Designing a minibinder against a bacterial C-type lectin domain

How can a helical protein cover a row of β-strands where aromatic and aliphatic side chains lie among threonines, charged groups and exposed backbone? Burying the nonpolar surface is favorable, but each polar group buried with it loses its water and needs another partner. That is the problem posed by this target, a C-type lectin domain-containing protein from unclassified Betaproteobacteria.

Target sequence: MKILLFLFSFMFSTVTLANNQKPVGNFGWFGVGDATQISETKIYWVGEFSGTFFSADENHPLHNASVRCPASMELDLANNVQNADGYCMLRDLDGHKSSIEWAGSGSIGDMSGGWTWVSGEGPYADLVGQSGGVFRGVTITNWEDGMATGVAYWNWNQ

The starting binder has 89 residues and meets the site mainly through helices 1 and 3.

Starting sequence: MTLEQMLNFFYVFLLRLDPDDPEFREEANELYKKLYEKYQAPMEKLVEDADDDDDLDYEEYIEGSIEIYKEIGDDFKDFRKEYKERKAQ

This is the structural model for those sequences.
């Protein structure tokens, strides 16, 4: 009886995590990278966005997760178009690691796209290969020396 | 992001400019307090304006918060520029 109740409770918790909605929240980031001028109107950038994810649901396991996103971008200055793609490596407060891949496009400094789970430990293991949703990435401040700060909103329109 | 999250992020980044100067730290603390007071009411008004009866207009909230975040970023950028100009002299 006690063993059965424990297993049921454990399975119920696992089912709840597997059936939870996609994370809704924001990722505040700091970007550092190297820009190469390809032509008068084309820039290629390679770098990394780093920061913290803040979930709208404070009980979500990714709330306060550390996030590191290696990325590359192509900037078309003539048409004000940005295309970017990369990954994000996440570590939650319990130490569970996961990763996603993403791609986006839009105007320079304001792009949107989709993302997919690539790997995951613990509560994220069953999500691997699934689409995670949409994001919108906004550059807030460009600093000297090619650094930037910004925010990415995750699943904000779903 | 909350107003504190926005300010804390820029404040920590700003301190990297001169981490061992206590006078700079005091100036950065004064800037933080000044900007918190400046943006508290705009953030509260944004939430109020985006809350249309039963439901928050999420798109309006996001757009408004981005604009406030950009204004905060500009204030930190202006302060950083002024500090660097003073130190260059």
């Amino acid at each position: 009886m006690k063993i059965l109740l424990f297993l049921f409770s454990f399975m119920f918790s696992t089912v709840t995590l597997a059936n939870n909605q996609k994370p809704v929240g924001n990722f505040g980031w700091f970007g550092v990278g190297d820009a190469t001028q390809i032509s008068e109107t084309k820039i290629y950038w390679v770098g990394e966005f780093s920061g913290t994810f803040f979930s709208a649901d404070e009980n979500h396991p990714l709330h306060n997760a550390s996030v590191r996103c290696p990325a590359s971008m192509e900037l078309d200055l003539a048409n004000n178009v940005q295309n970017a793609d990369g990954y994000c490596m996440l570590r939650d407060l319990d130490g569970h690691k996961s990763s996603i891949e993403w791609a986006g496009s839009g105007s320079i400094g304001d792009m949107s796209g989709g993302w997919t789970w690539v790997s995951g430990e613990g509560p994220y293991a069953d999500l691997v290969g699934q689409s995670g949703g949409v994001f919108r990435g906004v550059t807030i401040t460009n600093w000297e020396d090619g650094m930037a700060t910004g925010v990415a909103y995750w699943n904000w329109n779903q | 992001m909350t107003l504190e999250q926005m300010l804390n992020f820029f404040y920590v980044f700003l301190l990297r400019l001169d981490p061992d100067d206590p006078e700079f730290r005091e100036e950065a603390n004064e800037l933080y307090k000044k900007l918190y007071e400046k943006y508290q009411a705009p953030m509260e008004k944004l939430v109020e304006d985006a809350d249309d009866d039963d439901d928050l207009d999420y798109e309006e909230y996001i757009e408004g918060s981005i604009e406030i975040y950009k204004e905060i970023g500009d204030d930190f950028k202006d302060f950083r520029k002024e500090y660097k100009e003073r130190k260059a002299q």

Every structure and outcome here comes from computer prediction, with no laboratory measurement behind it. Each candidate is built on, and compared with, the best so far, called the working design. Target residues are labelled as such; all others are the binder's.

1. F13M+R80Y. In helix 1, F13 lies against target F30, W143 and M147; in helix 3, R80 touches target W143 and pairs with target E144. The candidate comes out ahead in the prediction and becomes the working design. M13 keeps the same partners, Y80 has no lasting contact, and V12 and L17 now reach target F30 and W143, respectively. Flexible methionine may let helix 1 settle better, though neither substitution is tested alone.

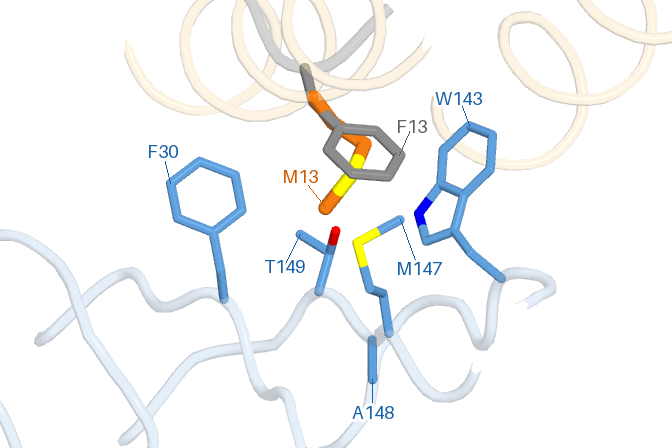
F13M beside target F30, W143 and M147, with the old side chain gray, the new one orange and the target's residues blue. Dashes in these pictures mark polar contacts in a single prediction; some don't hold up in repeat predictions, and the text doesn't count them.

2. F9Y+E63P. F9, in helix 1, nestles among target G28, W29, F30, G51 and F54, while E63, in helix 3, forms a salt bridge with target R136. This pair falls far behind. The binder shifts, and Y9 hydrogen-bonds to target backbone at G28 and T52 but leaves target W29 and F30. Proline loses the salt bridge and probably strains the helix.

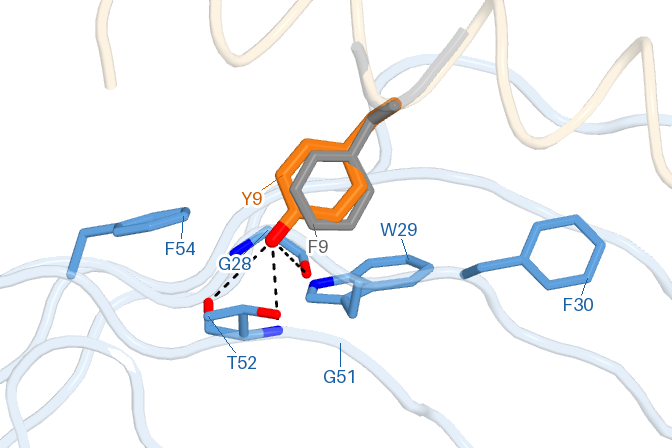
F9Y with target G28, W29, F30, T52 and F54.

3. L17Q+E63L. L17, in helix 1, rests on target W143 and M147, and E63 pairs with target R136. The prediction puts the candidate far behind. Q17 keeps only the tryptophan, and L63 merely grazes the arginine. Lost nonpolar contact and lost charge pairing could both contribute.

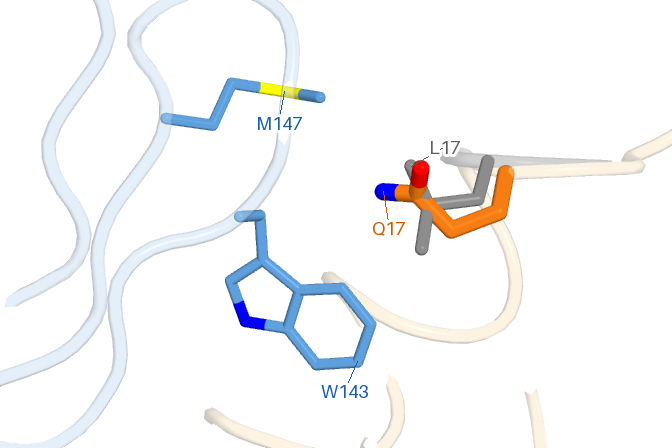
L17Q near target W143 and M147, with the old binder overlaid on the new pose.

4. R16N+I66T. R16, in helix 1, only brushes target F30, whereas I66, in helix 3, sits against target V138 and Y153. The result is far behind the working design. N16 finds no stable partner, and T66 trades its packing for a hydrogen bond to target Y153, probably poor compensation on a hydrophobic patch.

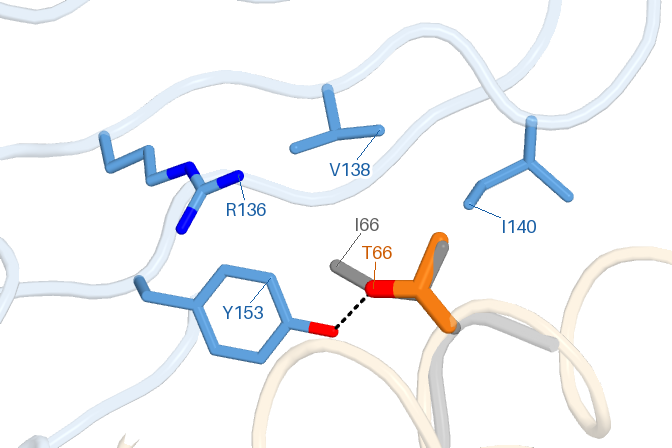
I66T with target R136, V138, I140 and Y153.

5. L17V+F76R. L17 covers target W143 and M147; F76, in helix 3, hardly reaches target W143. This candidate lands far behind. R76 does lie against the tryptophan, but V17 only skims the methionine, and F9 and F10 lose contacts. Valine may be too short, and it is also a weaker helix former.

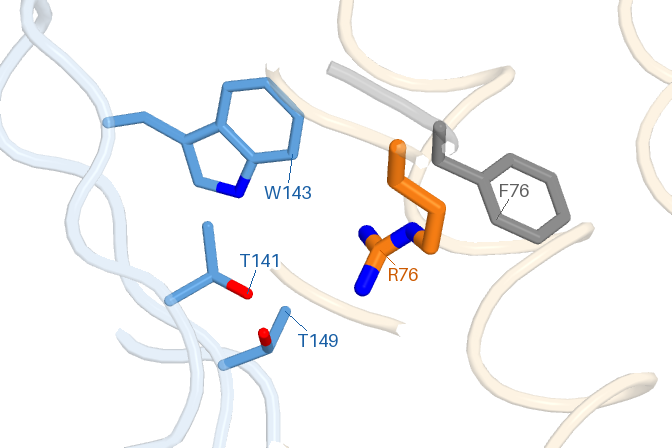
F76R with target T141, W143 and T149.

6. F76L+K77Q. F76 is at the fringe of target W143, while K77 touches target T141 and W143 and hydrogen-bonds to the backbone of target N142. The prediction comes out about level, so the working design stays. L76 meets the tryptophan, and Q77 preserves the backbone bond and adds one to target T141, although F9 and F10 lose some packing. In this pairing, the charge at 77 seems dispensable.

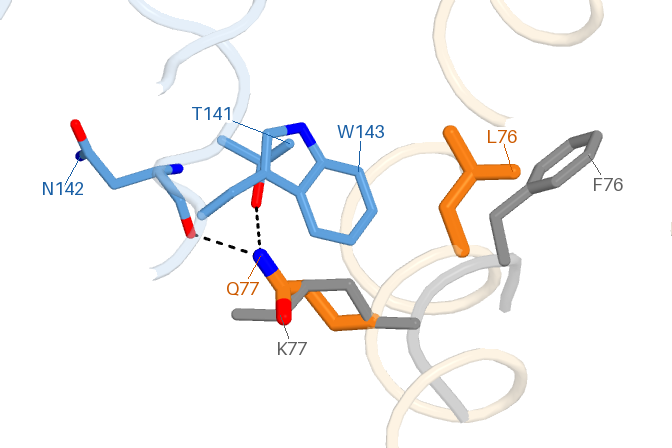
K77Q and F76L beside target T141, N142 and W143.

7. M13H+Y69M. M13 spans target F30, W143 and M147, and Y69, in helix 3, covers target I140 and V151. Together the substitutions come out far behind. M69 retains its partners, but H13 gives up target W143 and M147 for T149, and F9 loses target F30 and F54. A polar ring may fit poorly where phenylalanine and methionine both pack.

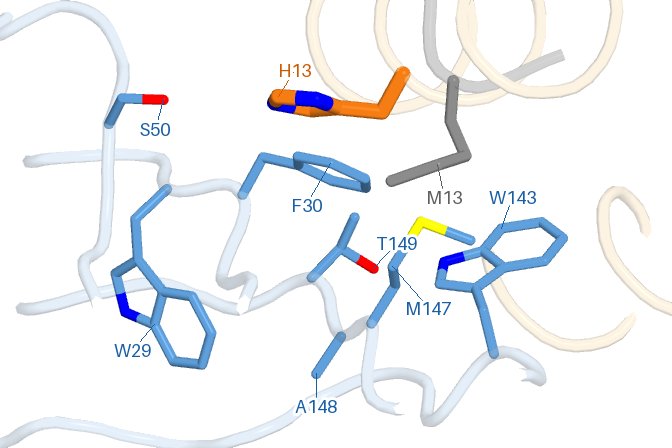
M13H with target F30, W143, M147 and T149.

8. L17M+I66F. L17 touches target W143 and M147, and I66 touches target V138 and Y153. In the prediction, the pair trails by a wide margin. M17 loses target M147, while F66 keeps its partners and adds target R136. F10, V12 and I62 all shed contacts, suggesting that nonpolar character is not enough without the matching shape.

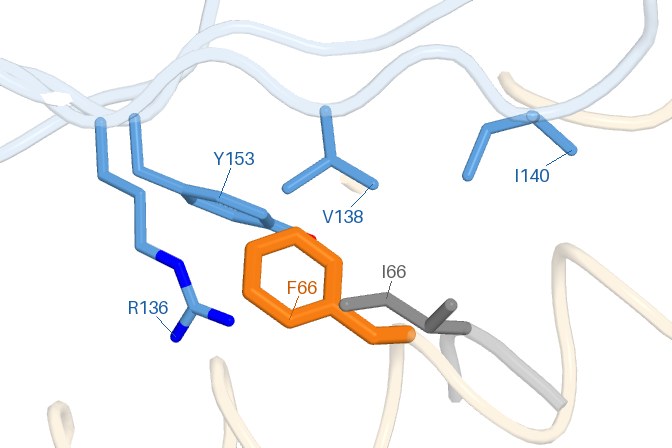
I66F with target R136, V138, I140 and Y153.

9. F10E+L31T. F10, in helix 1, lies over target I140, T141, W143 and T149; L31, in helix 2, has no lasting target contact. The candidate comes out ahead, and both substitutions are carried forward. E10 hydrogen-bonds to target T141, W143 and T149, and R16 gains a salt bridge to target D145. Threonine hydroxyls and an indole NH can donate to a carboxylate, which plausibly repays its loss of water. T31 stays off the interface, but an indirect contribution cannot be excluded.

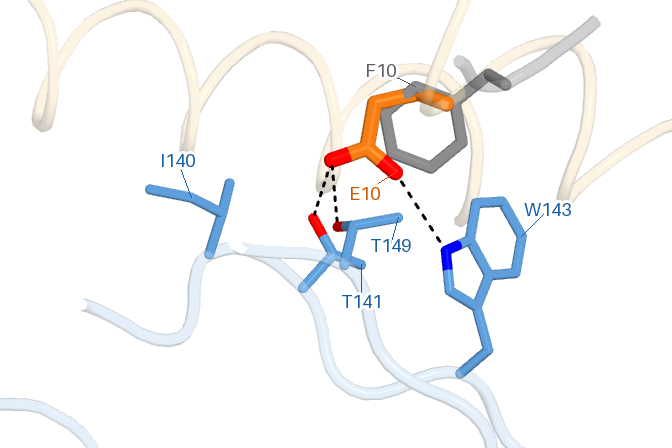
F10E with target I140, T141, W143 and T149.

10. F9H+Y58E. F9 contacts target G28, W29, F30 and F54, while Y58, in helix 3, has no steady partner on the target. The candidate finishes far behind the new working design. H9 keeps only target G28 and F30, and E58 grazes target K22. M1 loses target G28 and F54, and the R16 salt bridge breaks, so the disturbance appears to run along helix 1.

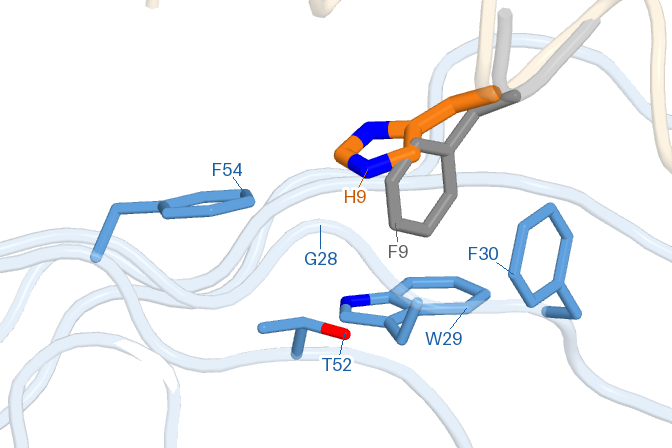
F9H with target G28, W29, F30 and F54.

11. F9H+E63D. F9 again starts in its aromatic cluster, with E63 paired to target R136. This combination comes out behind. D63 preserves that salt bridge, and H9 hydrogen-bonds to the backbone of target W29. Yet H9 and M1 both lose target F54, a loss the new bond may not offset.

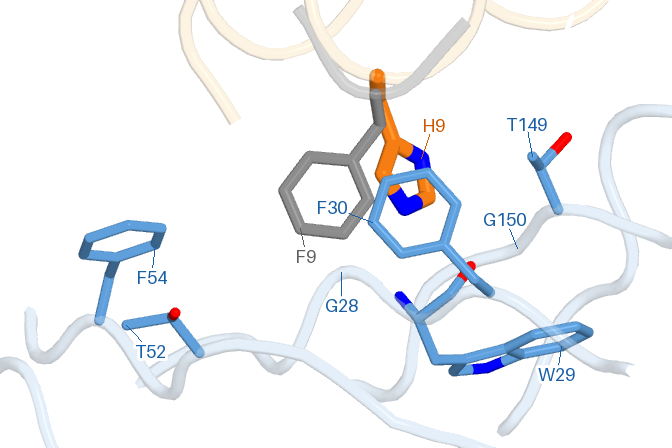
F9H with target W29, F30, F54 and T149.

12. F9H+K70R. Besides the F9 cluster, this involves K70 of helix 3, which lies along target I140. The prediction places it behind. R70 keeps that contact and adds a hydrogen bond to the backbone of target T139, but H9 leaves target W29 and F54. Any benefit from arginine may be masked by the histidine.

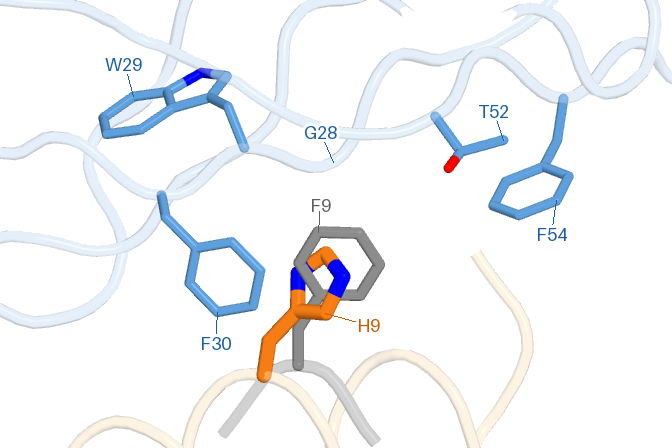
F9H with target G28, W29, F30, T52 and F54.

13. F9H+Y69F. F9 has the same aromatic neighbors, and Y69 now touches only target I140. The candidate ends up behind. F69 keeps that contact, and H9 bonds to the backbone of target W29. Every F9H candidate so far loses the M1 contact with target F54 and the R16 salt bridge, implicating histidine, though it is never tested alone.

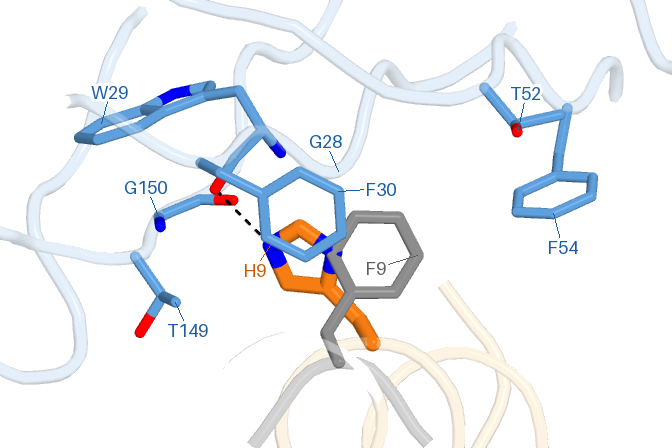
F9H with target G28, W29, F30, F54 and T149.

14. M1K+Y69Q. M1, in the N-terminal loop, lies against target N26, G28, F54 and V151, with a backbone hydrogen bond to the asparagine; Y69 rests on target I140. This candidate drops far behind. Q69 keeps its contact, but K1 holds none and the binder shifts. Methionine probably anchors this end in a way that charged lysine cannot.

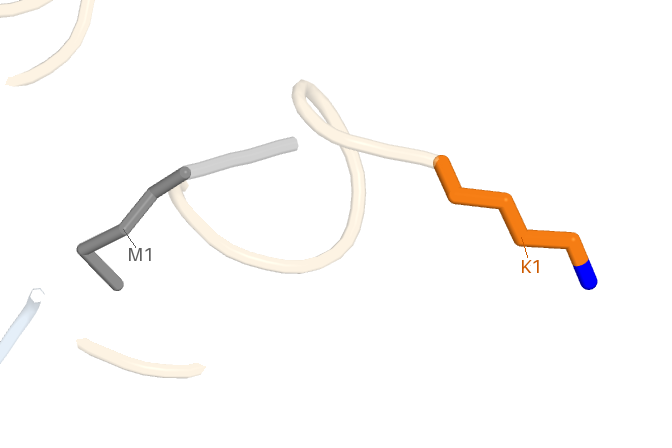
M1K, with the old binder overlaid on the new pose and no target residue near enough to draw.

15. R16I+F76T. R16 pairs with target D145 and touches target M147, while F76 now leans on target W143. The pair comes out far behind in the prediction. I16 contacts target F30 instead, and T76 still meets the tryptophan, but E10 loses its hydrogen bond to that residue. The missing polar links are a likely cause.

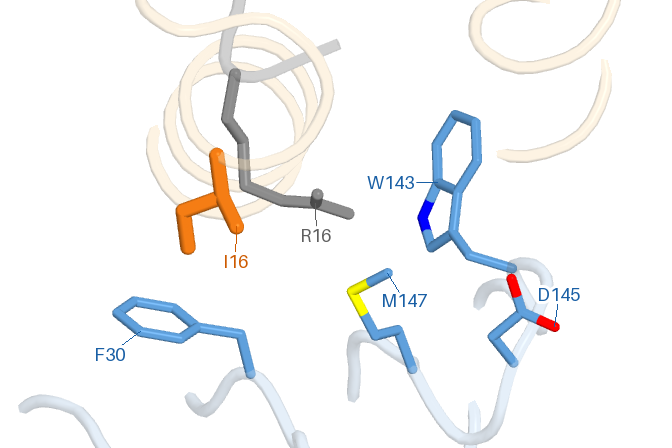
R16I with target F30, W143, D145 and M147.

The best design overall is candidate 9, carrying F10E+F13M+L31T+R80Y. It comes out far ahead of the start, with a confidently predicted interface.

Final sequence: MTLEQMLNFEYVMLLRLDPDDPEFREEANETYKKLYEKYQAPMEKLVEDADDDDDLDYEEYIEGSIEIYKEIGDDFKDFYKEYKERKAQ

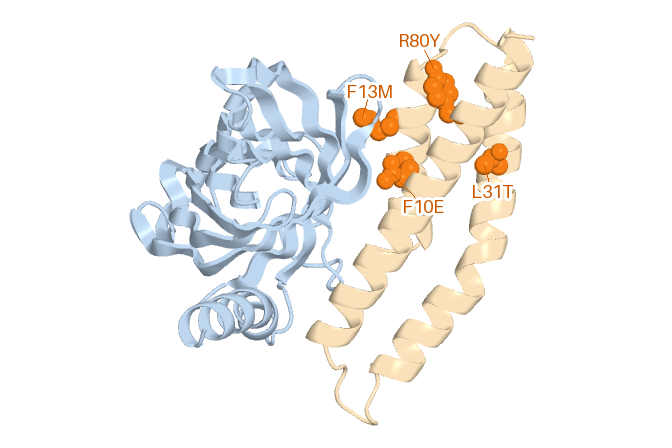
The final complex, with the target pale blue, the binder pale orange and the side chains changed from the start as orange spheres.

What does this target want? Allowing for the paired substitutions, the predictions favor well-fitted nonpolar side chains over its hydrophobic patches: M1 and F9 around target G28 and F54, M13 between target F30, W143 and M147, L17 on target W143, I66 on target V138 and Y153, and Y69 on target I140. They favor polar groups where partners are waiting: E10 among target T141, W143 and T149, R16 opposite target D145, E63 opposite target R136, and a lysine or glutamine donor at 77 for the backbone of target N142.

The predictions argue against polar rings at 9 and 13, lysine at 1, proline in helix 3, removing the charge at 16 or 63, and changing the shape at 17 or 66. Above all, they disfavor giving up established packing for an isolated hydrogen bond.